# Fitting a nanobody to a helical surface

How does a binder grip a surface where greasy side chains lie right beside charged ones? That was the problem posed by this site on a transcription initiation protein from Bacteroidota. Its helices presented valine, isoleucine and leucine, which favor burial, among glutamates, which need water or a polar partner.

The target, possibly one domain of the protein: MSEFLLVFRRDYQTPELQPSPHALQNHLQHWANWFRSLAAQDKIAHPVIHFDGEGKVITGKKINPGPYRGVGGSIGGVLLLNAANYEEAIVIAGGSPILEYGGSIEIRLVLQ

The starting nanobody: EVQLVESGGGLVQAGGSLRLSCVASGITISSNLMAWYRQPPGNERDWVATIRRDTSLYADSVKGRFTVSRDNAKNTLYLQMNSLEPEDTATYYCWDISHNIWGQGTLVTVSS

Here is the predicted structure of the unmutated complex.
């Protein structure tokens, strides 16, 4: 059994892509249901860590406003999984609500 | 041109069984990350199961009762639903996560 980091990215900046208040409430319910199912099956190695909407980026000698915004947006949170391999980690991640809303998940094996 | 079409929904008594089919056309789904979701009346879609190749994961609420499988020769994803309960009443959707294509759904009604 290994640990895999899931990194959730989405566009949090474009106003037209942000959920309405009703859709946001429903989105949060999807996250809660998904996390509950993973926890019940012992797939969570560490509870999800959510990030504030602000951030800083240090590049060389510069401190810039953040968070870092690359292709696909910015990181909204991370989750540490228990999984046997990348195949299982992919299937676990496939149930994540962020995929319904145009976000992405980066999956990385945690080395000892 | 590219479609996922669900079928096999209907009315069934509690304790009964149904098998849902999701037939893909215009794409091959044999190695894709695929999922089943359901939307209970008046509620949001909720994750049911995810599969890729021979690896699958189930929401806690359906684990042990539902089985997701794939017939590559028929380019079809299945959801076998056993021991159905009234709370399983929902419209069931097939999702090809790899291509971000949803089916139109099939209604399952479980009567008590």
């Amino acid at each position: 059994m290994s640990e895999f980091l899931l990194v959730f990215r989405r566009d949090y900046q474009t106003p037209e892509l942000q959920p309405s208040p009703h859709a946001l409430q429903n989105h949060l319910q999807h996250w809660a249901n998904w996390f509950r199912s993973l926890a019940a099956q012992d797939k969570i190695a560490h509870p999800v860590i959510h990030f504030d909407g602000e951030g800083k980026v240090i590049t060389g000698k510069k401190i810039n406003p953040g968070p870092y915004r690359g292709v696909g947006g910015s990181i909204g949170g991370v989750l540490l999984l228990n999984a046997a391999n990348y195949e299982e980690a992919i299937v676990i991640a496939g149930g994540s609500p962020i995929l319904e809303y145009g976000g992405s998940i980066e999956i990385r094996l945690v080395l000892q | 041109e590219v479609q996922l079409v669900e079928s096999g929904g209907g009315l069934v008594q509690a304790g009964g069984s149904l098998r849902l089919s999701c037939v893909a056309s215009g794409i091959t789904i044999s190695s894709n990350l695929m999922a089943w979701y359901r939307q209970p009346p008046g509620n949001e879609r909720d994750w049911v199961a995810t599969i890729r190749r021979d690896t699958s994961l189930y929401a806690d609420s359906v684990k042990g009762r539902f089985t997701v499988s794939r017939d590559n020769a028929k380019n079809t994803l299945y959801l076998q639903m056993n021991s159905l309960e009234p709370e399983d009443t929902a419209t069931y959707y097939c999702w090809d996560i790899s291509h971000n294509i949803w089916g139109q759904g099939t209604l399952v009604t479980v009567s008590s």

None of these binders was made or tested; all structures and outcomes were computed. Numbering is sequential along each chain and follows no antibody scheme.

In the starting model, all three CDRs met the target between E87 and E100, while the binder's framework supplied most contacts with the stretch from N26 to Q41. Each trial put one mutation into the best binder so far, which I'll call the working design.

## The CDR3 tryptophan

We begin with W95N, predicted to give a poorer binder than the working design. The tryptophan had rested against target L99 and E100, whereas asparagine found no lasting partner. Binder K63 gained a hydrogen bond to target Q41, but that apparently did not repay the loss of the broad indole surface.

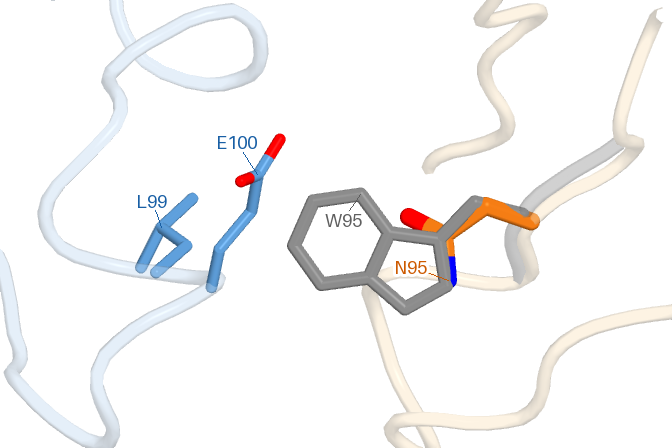
W95N beside target L99 and E100, with the old side chain gray, the new one orange and target residues blue. The close-ups each come from a single predicted structure, whose polar contacts are dashed; the description keeps to bonds found in a majority of the models.

W95Y was predicted to underperform the working design by a wide margin. The model could no longer place the binder with confidence, so we have no new contacts to read. An aromatic ring alone seemed insufficient at target L99 and E100; tryptophan's size and shape probably mattered.

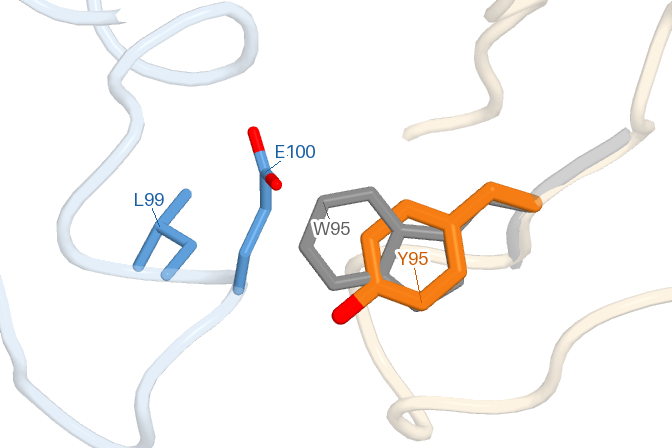
W95Y laid onto the working design's pose, with target L99 and E100.

## CDR1 and CDR2 along the helices

Next came L33F in CDR1, which badly hurt predicted binding. Leucine had lain against target I90 and V91, aliphatic against aliphatic, and with phenylalanine no reliable complex emerged. The rigid ring, although hydrophobic, may have fitted that surface poorly.

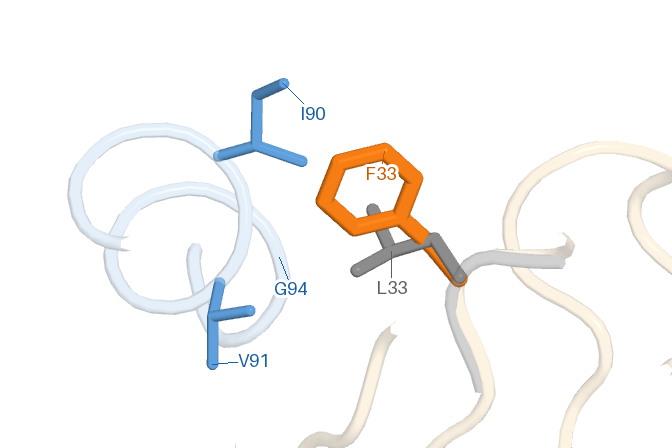
L33F overlaid on the earlier pose, with target I90, V91 and G94.

After T50H in CDR2, the binder was expected to hold on far more loosely than the working design. Threonine had sat against target V91 and G94, and histidine left the binding arrangement uncertain. A glycine lets a partner come close to the helix backbone, which plausibly suited compact threonine better than an imidazole ring.

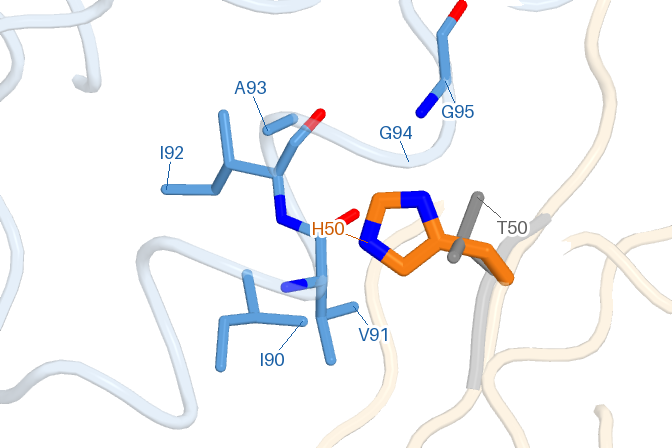
T50H overlaid on the earlier pose, with target I90 through G95.

With T55S, predicted affinity fell sharply. Threonine had touched target E88 and V91, while the serine variant had no dependable placement. Serine keeps the hydroxyl and lacks only a methyl group, so I would infer that this small piece of nonpolar surface, or the branching it provides, mattered.

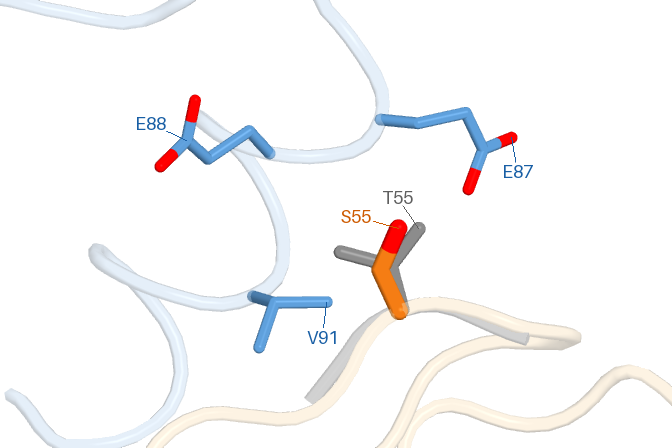
T55S overlaid on the earlier pose, with target E87, E88 and V91.

A59E made what was predicted to be a much poorer binder. Alanine had only grazed target S37 and Q41, yet glutamate left the model unsure of the complex. A long, charged side chain may have disturbed its neighbors, binder Y58 and D60, whose backbones were hydrogen-bonded to that helix.

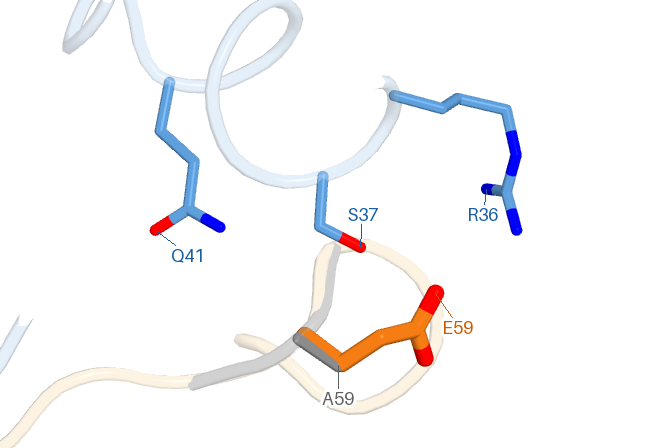
A59E overlaid on the earlier pose, with target R36, S37 and Q41.

R52H underperformed the working design in the prediction. Arginine had formed a salt bridge with target E87. Histidine hydrogen-bonded to that glutamate and leaned against both it and target I90, while binder L33 lost touch with target V91. Being shorter and mostly neutral, histidine was probably an incomplete substitute for a full positive charge.

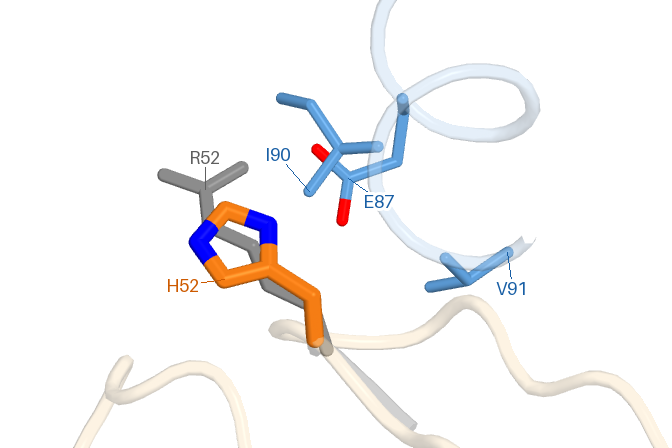
R52H with target E87, I90 and V91.

Back in CDR1, S31D greatly helped predicted binding, and this variant became the working design. Neither serine nor aspartate made a persistent contact with the target, so the contacts did not explain the gain. An effect on the loop's shape is possible, but that is conjecture.

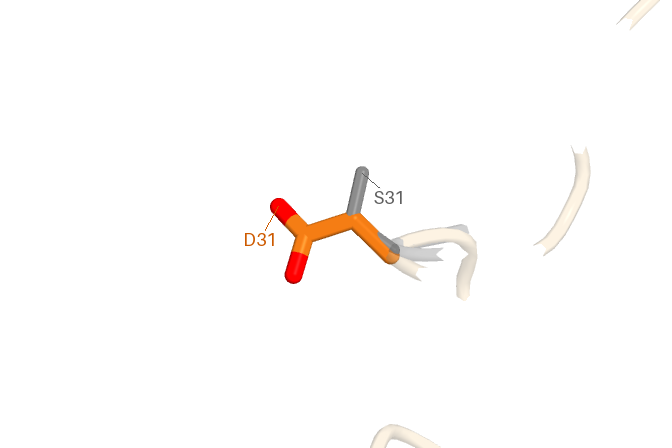
S31D, with no target residue near enough to draw.

After L57M in CDR2, the binder was expected to hold on more tightly, and the mutation was carried forward alongside S31D. Leucine had engaged target I92. Methionine kept that contact and also reached target L38, Q41, K43 and V91, while binder T55 picked up target E87. The longer, flexible, unbranched side chain seemed able to settle where the two helices met.

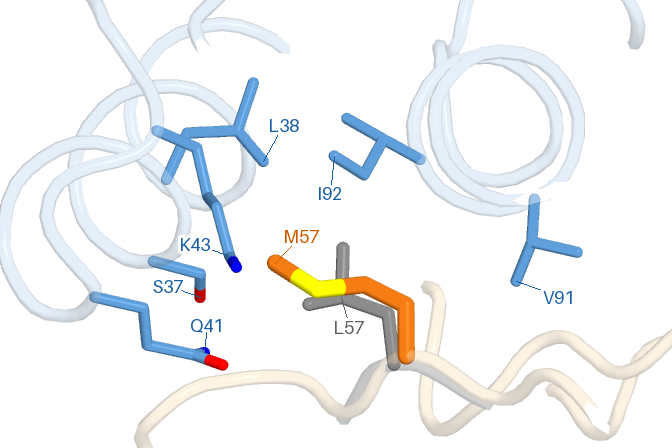
L57M with target S37, L38, Q41, K43, V91 and I92.

## The edges of CDR3 and CDR2

With N100D in CDR3, predicted affinity dropped far below that of the working design. Asparagine had no stable target partner, yet the aspartate variant could not be positioned reliably. Contacts offered no explanation, although extra negative charge might have been unwelcome on a loop that approached target E100.

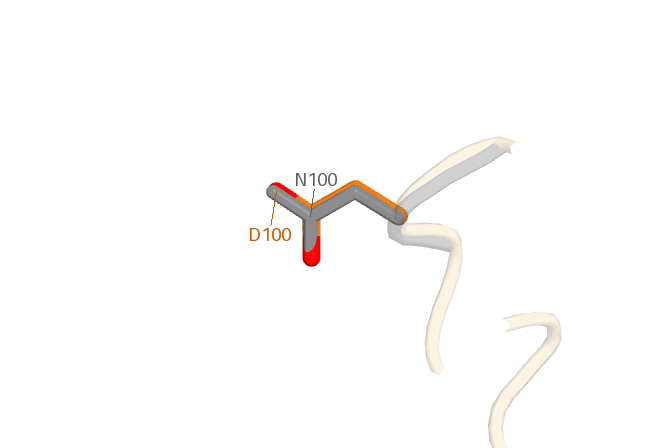
N100D overlaid on the earlier pose, with no target residue near enough to draw.

S56D in CDR2 gave a much poorer binder in the model. Serine had just brushed target V91, and aspartate held no steady contact. Elsewhere, binder E44 lost its hydrogen bond to target N26, and binder M57 lost target K43. Those losses suggested a shift in how the whole binder sat.

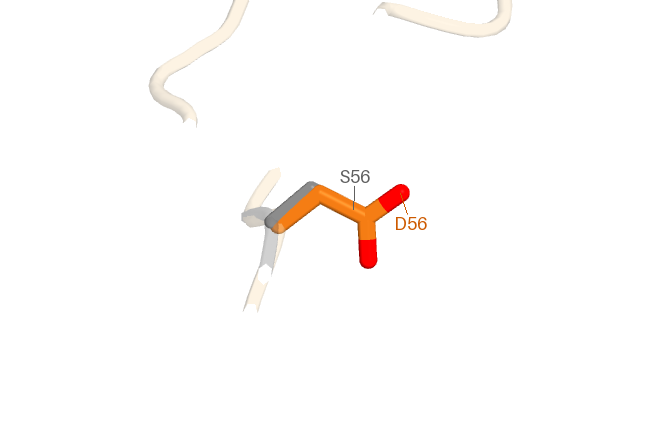
S56D with the old binder laid onto the new pose and no target residue near enough to draw.

S56W roughly matched the working design in predicted binding and was not kept. Tryptophan, like serine, only skimmed target V91. Binder E44 gained contact with target H30, and binder T50 a hydrogen bond to the backbone of target V91, without a clear benefit. Since this much bulk was tolerated, aspartate's problem was probably its charge or backbone preference.

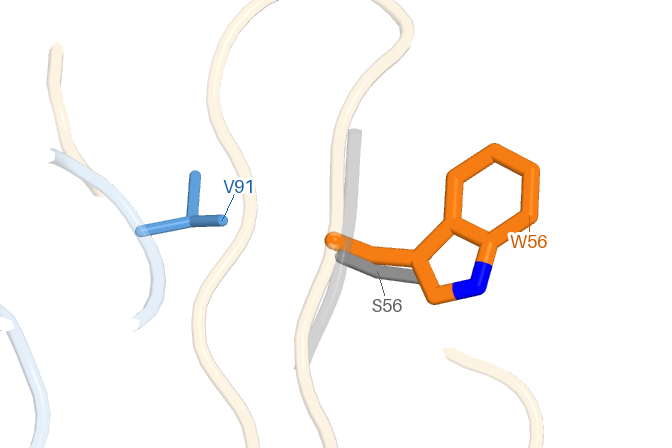
S56W with target V91.

## Around the target's V91

Then came T50N, which severely hurt predicted binding. Threonine's contacts with target V91 and G94 gave way to an unresolved binding mode. Asparagine and histidine differ in size, but both are polar and lack threonine's methyl group and branching next to the backbone, so those features were probably what this spot needed.

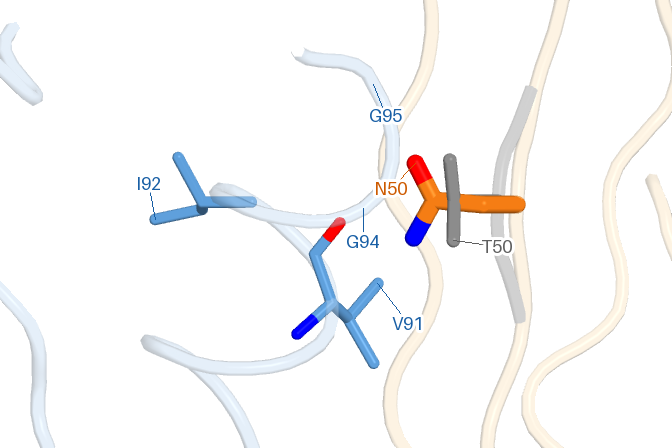
T50N overlaid on the earlier pose, with target V91, I92, G94 and G95.

After M57F, the modelled grip was far looser than the working design's. Methionine had spanned target L38, Q41, K43, V91 and I92, whereas phenylalanine yielded no trustworthy complex. Leucine, methionine and phenylalanine are all hydrophobic, so shape and flexibility likely decided among them.

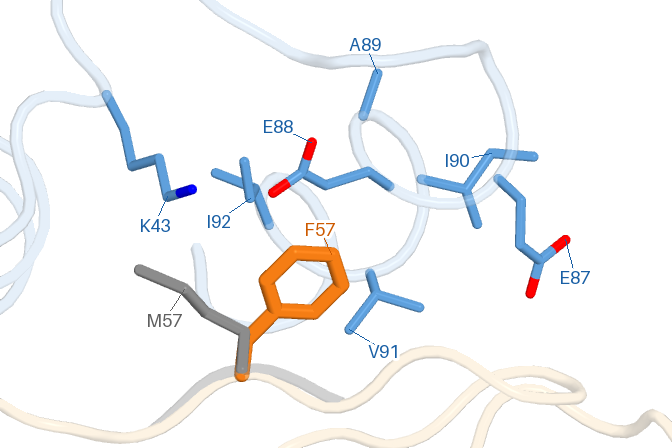
M57F overlaid on the earlier pose, with target K43 and E87 through I92.

With L33Q, computed affinity was greatly diminished, and the binder's position became uncertain. Glutamine would bring an amide to the place where leucine had covered target I90 and V91. Those side chains offer no hydrogen bonds, so burying it was probably costly.

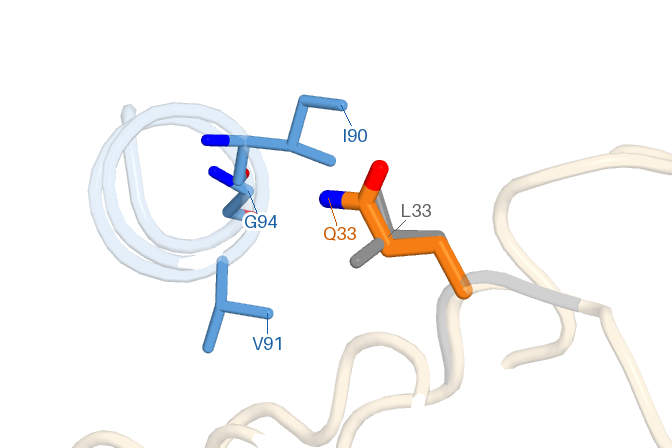
L33Q overlaid on the earlier pose, with target I90, V91 and G94.

L33G was predicted to make a far poorer binder, with no settled orientation on the target. Glycine left no side chain to cover target I90 and V91, and it may also have loosened the binder's own backbone.

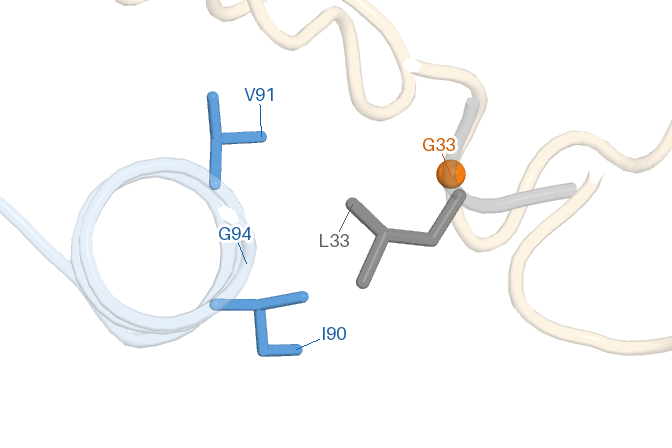
L33G overlaid on the earlier pose, with target I90, V91 and G94.

## The far ends of CDR2 and CDR1

Y58S stood about level with the working design in predicted binding and was not adopted. The backbone hydrogen bond to target Q41 survived, as one might expect of a bond that did not use the ring. Binder Y37 lost target E100, and binder M57 lost target K43 and V91, at little apparent cost.

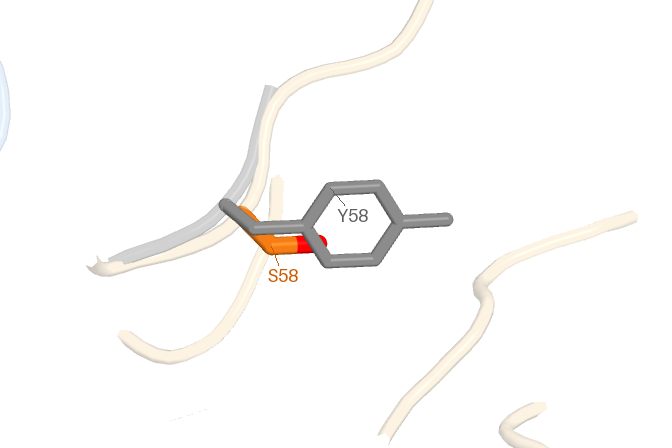
Y58S, with no target residue near enough to draw.

L33Y hurt predicted binding heavily. In place of leucine's fit against target I90 and V91, the model found no convincing arrangement. Two rings, an amide and glycine had now all fared badly here, which pointed to a need for both leucine's size and its aliphatic character.

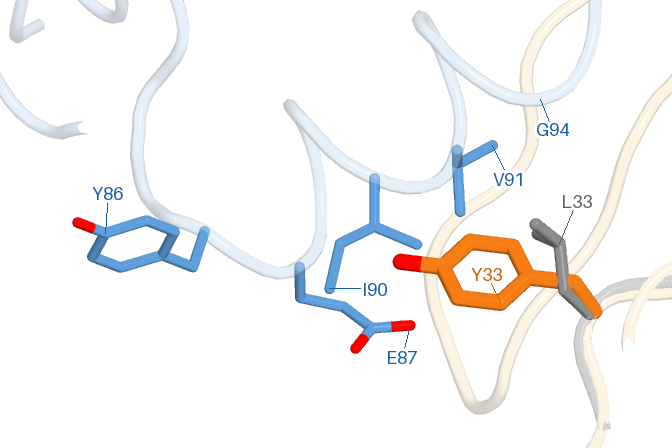
L33Y overlaid on the earlier pose, with target Y86, E87, I90, V91 and G94.

## The whole interface

The best design carried S31D/L57M. It was predicted to bind far better than the start, and its interface was modelled with confidence.

Its sequence: EVQLVESGGGLVQAGGSLRLSCVASGITISDNLMAWYRQPPGNERDWVATIRRDTSMYADSVKGRFTVSRDNAKNTLYLQMNSLEPEDTATYYCWDISHNIWGQGTLVTVSS

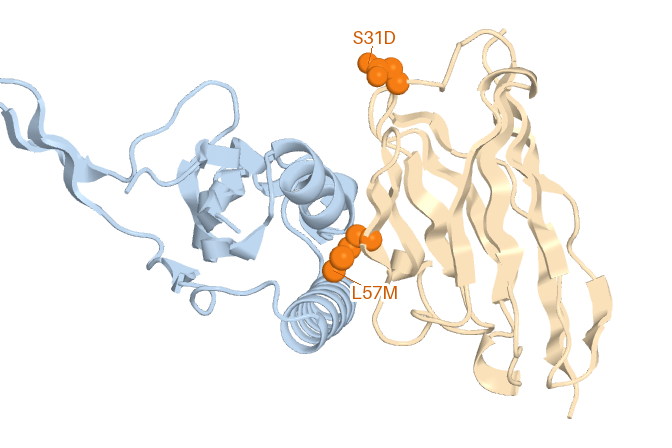
The final complex, with the target pale blue, the binder pale orange and the S31D/L57M side chains as orange spheres.

So what did this target want? The predictions favored closely fitted side chains over its I90, V91, I92 and G94: a medium aliphatic leucine at binder position 33, small branched threonines at 50 and 55, and a flexible methionine at 57 reaching both helices. Around that center, they favored a positive arginine at 52 for target E87 and a broad tryptophan at 95 for target L99 and E100. They also favored aspartate at 31, for reasons the contacts did not reveal.

The binder's framework contributed W47 against target W34 and G95, along with hydrogen bonds from E44, R45, D46 and D60, though no trial probed these. Binder position 56 tolerated tryptophan, and 58 tolerated serine.

The predictions argued against rings at binder positions 33, 50 and 57, amides at 33 and 50, smaller side chains at 33, 52, 55 and 95, and new acids at 56, 59 and 100. On this surface, even a substitution as modest as removing one methyl group could carry a large predicted cost.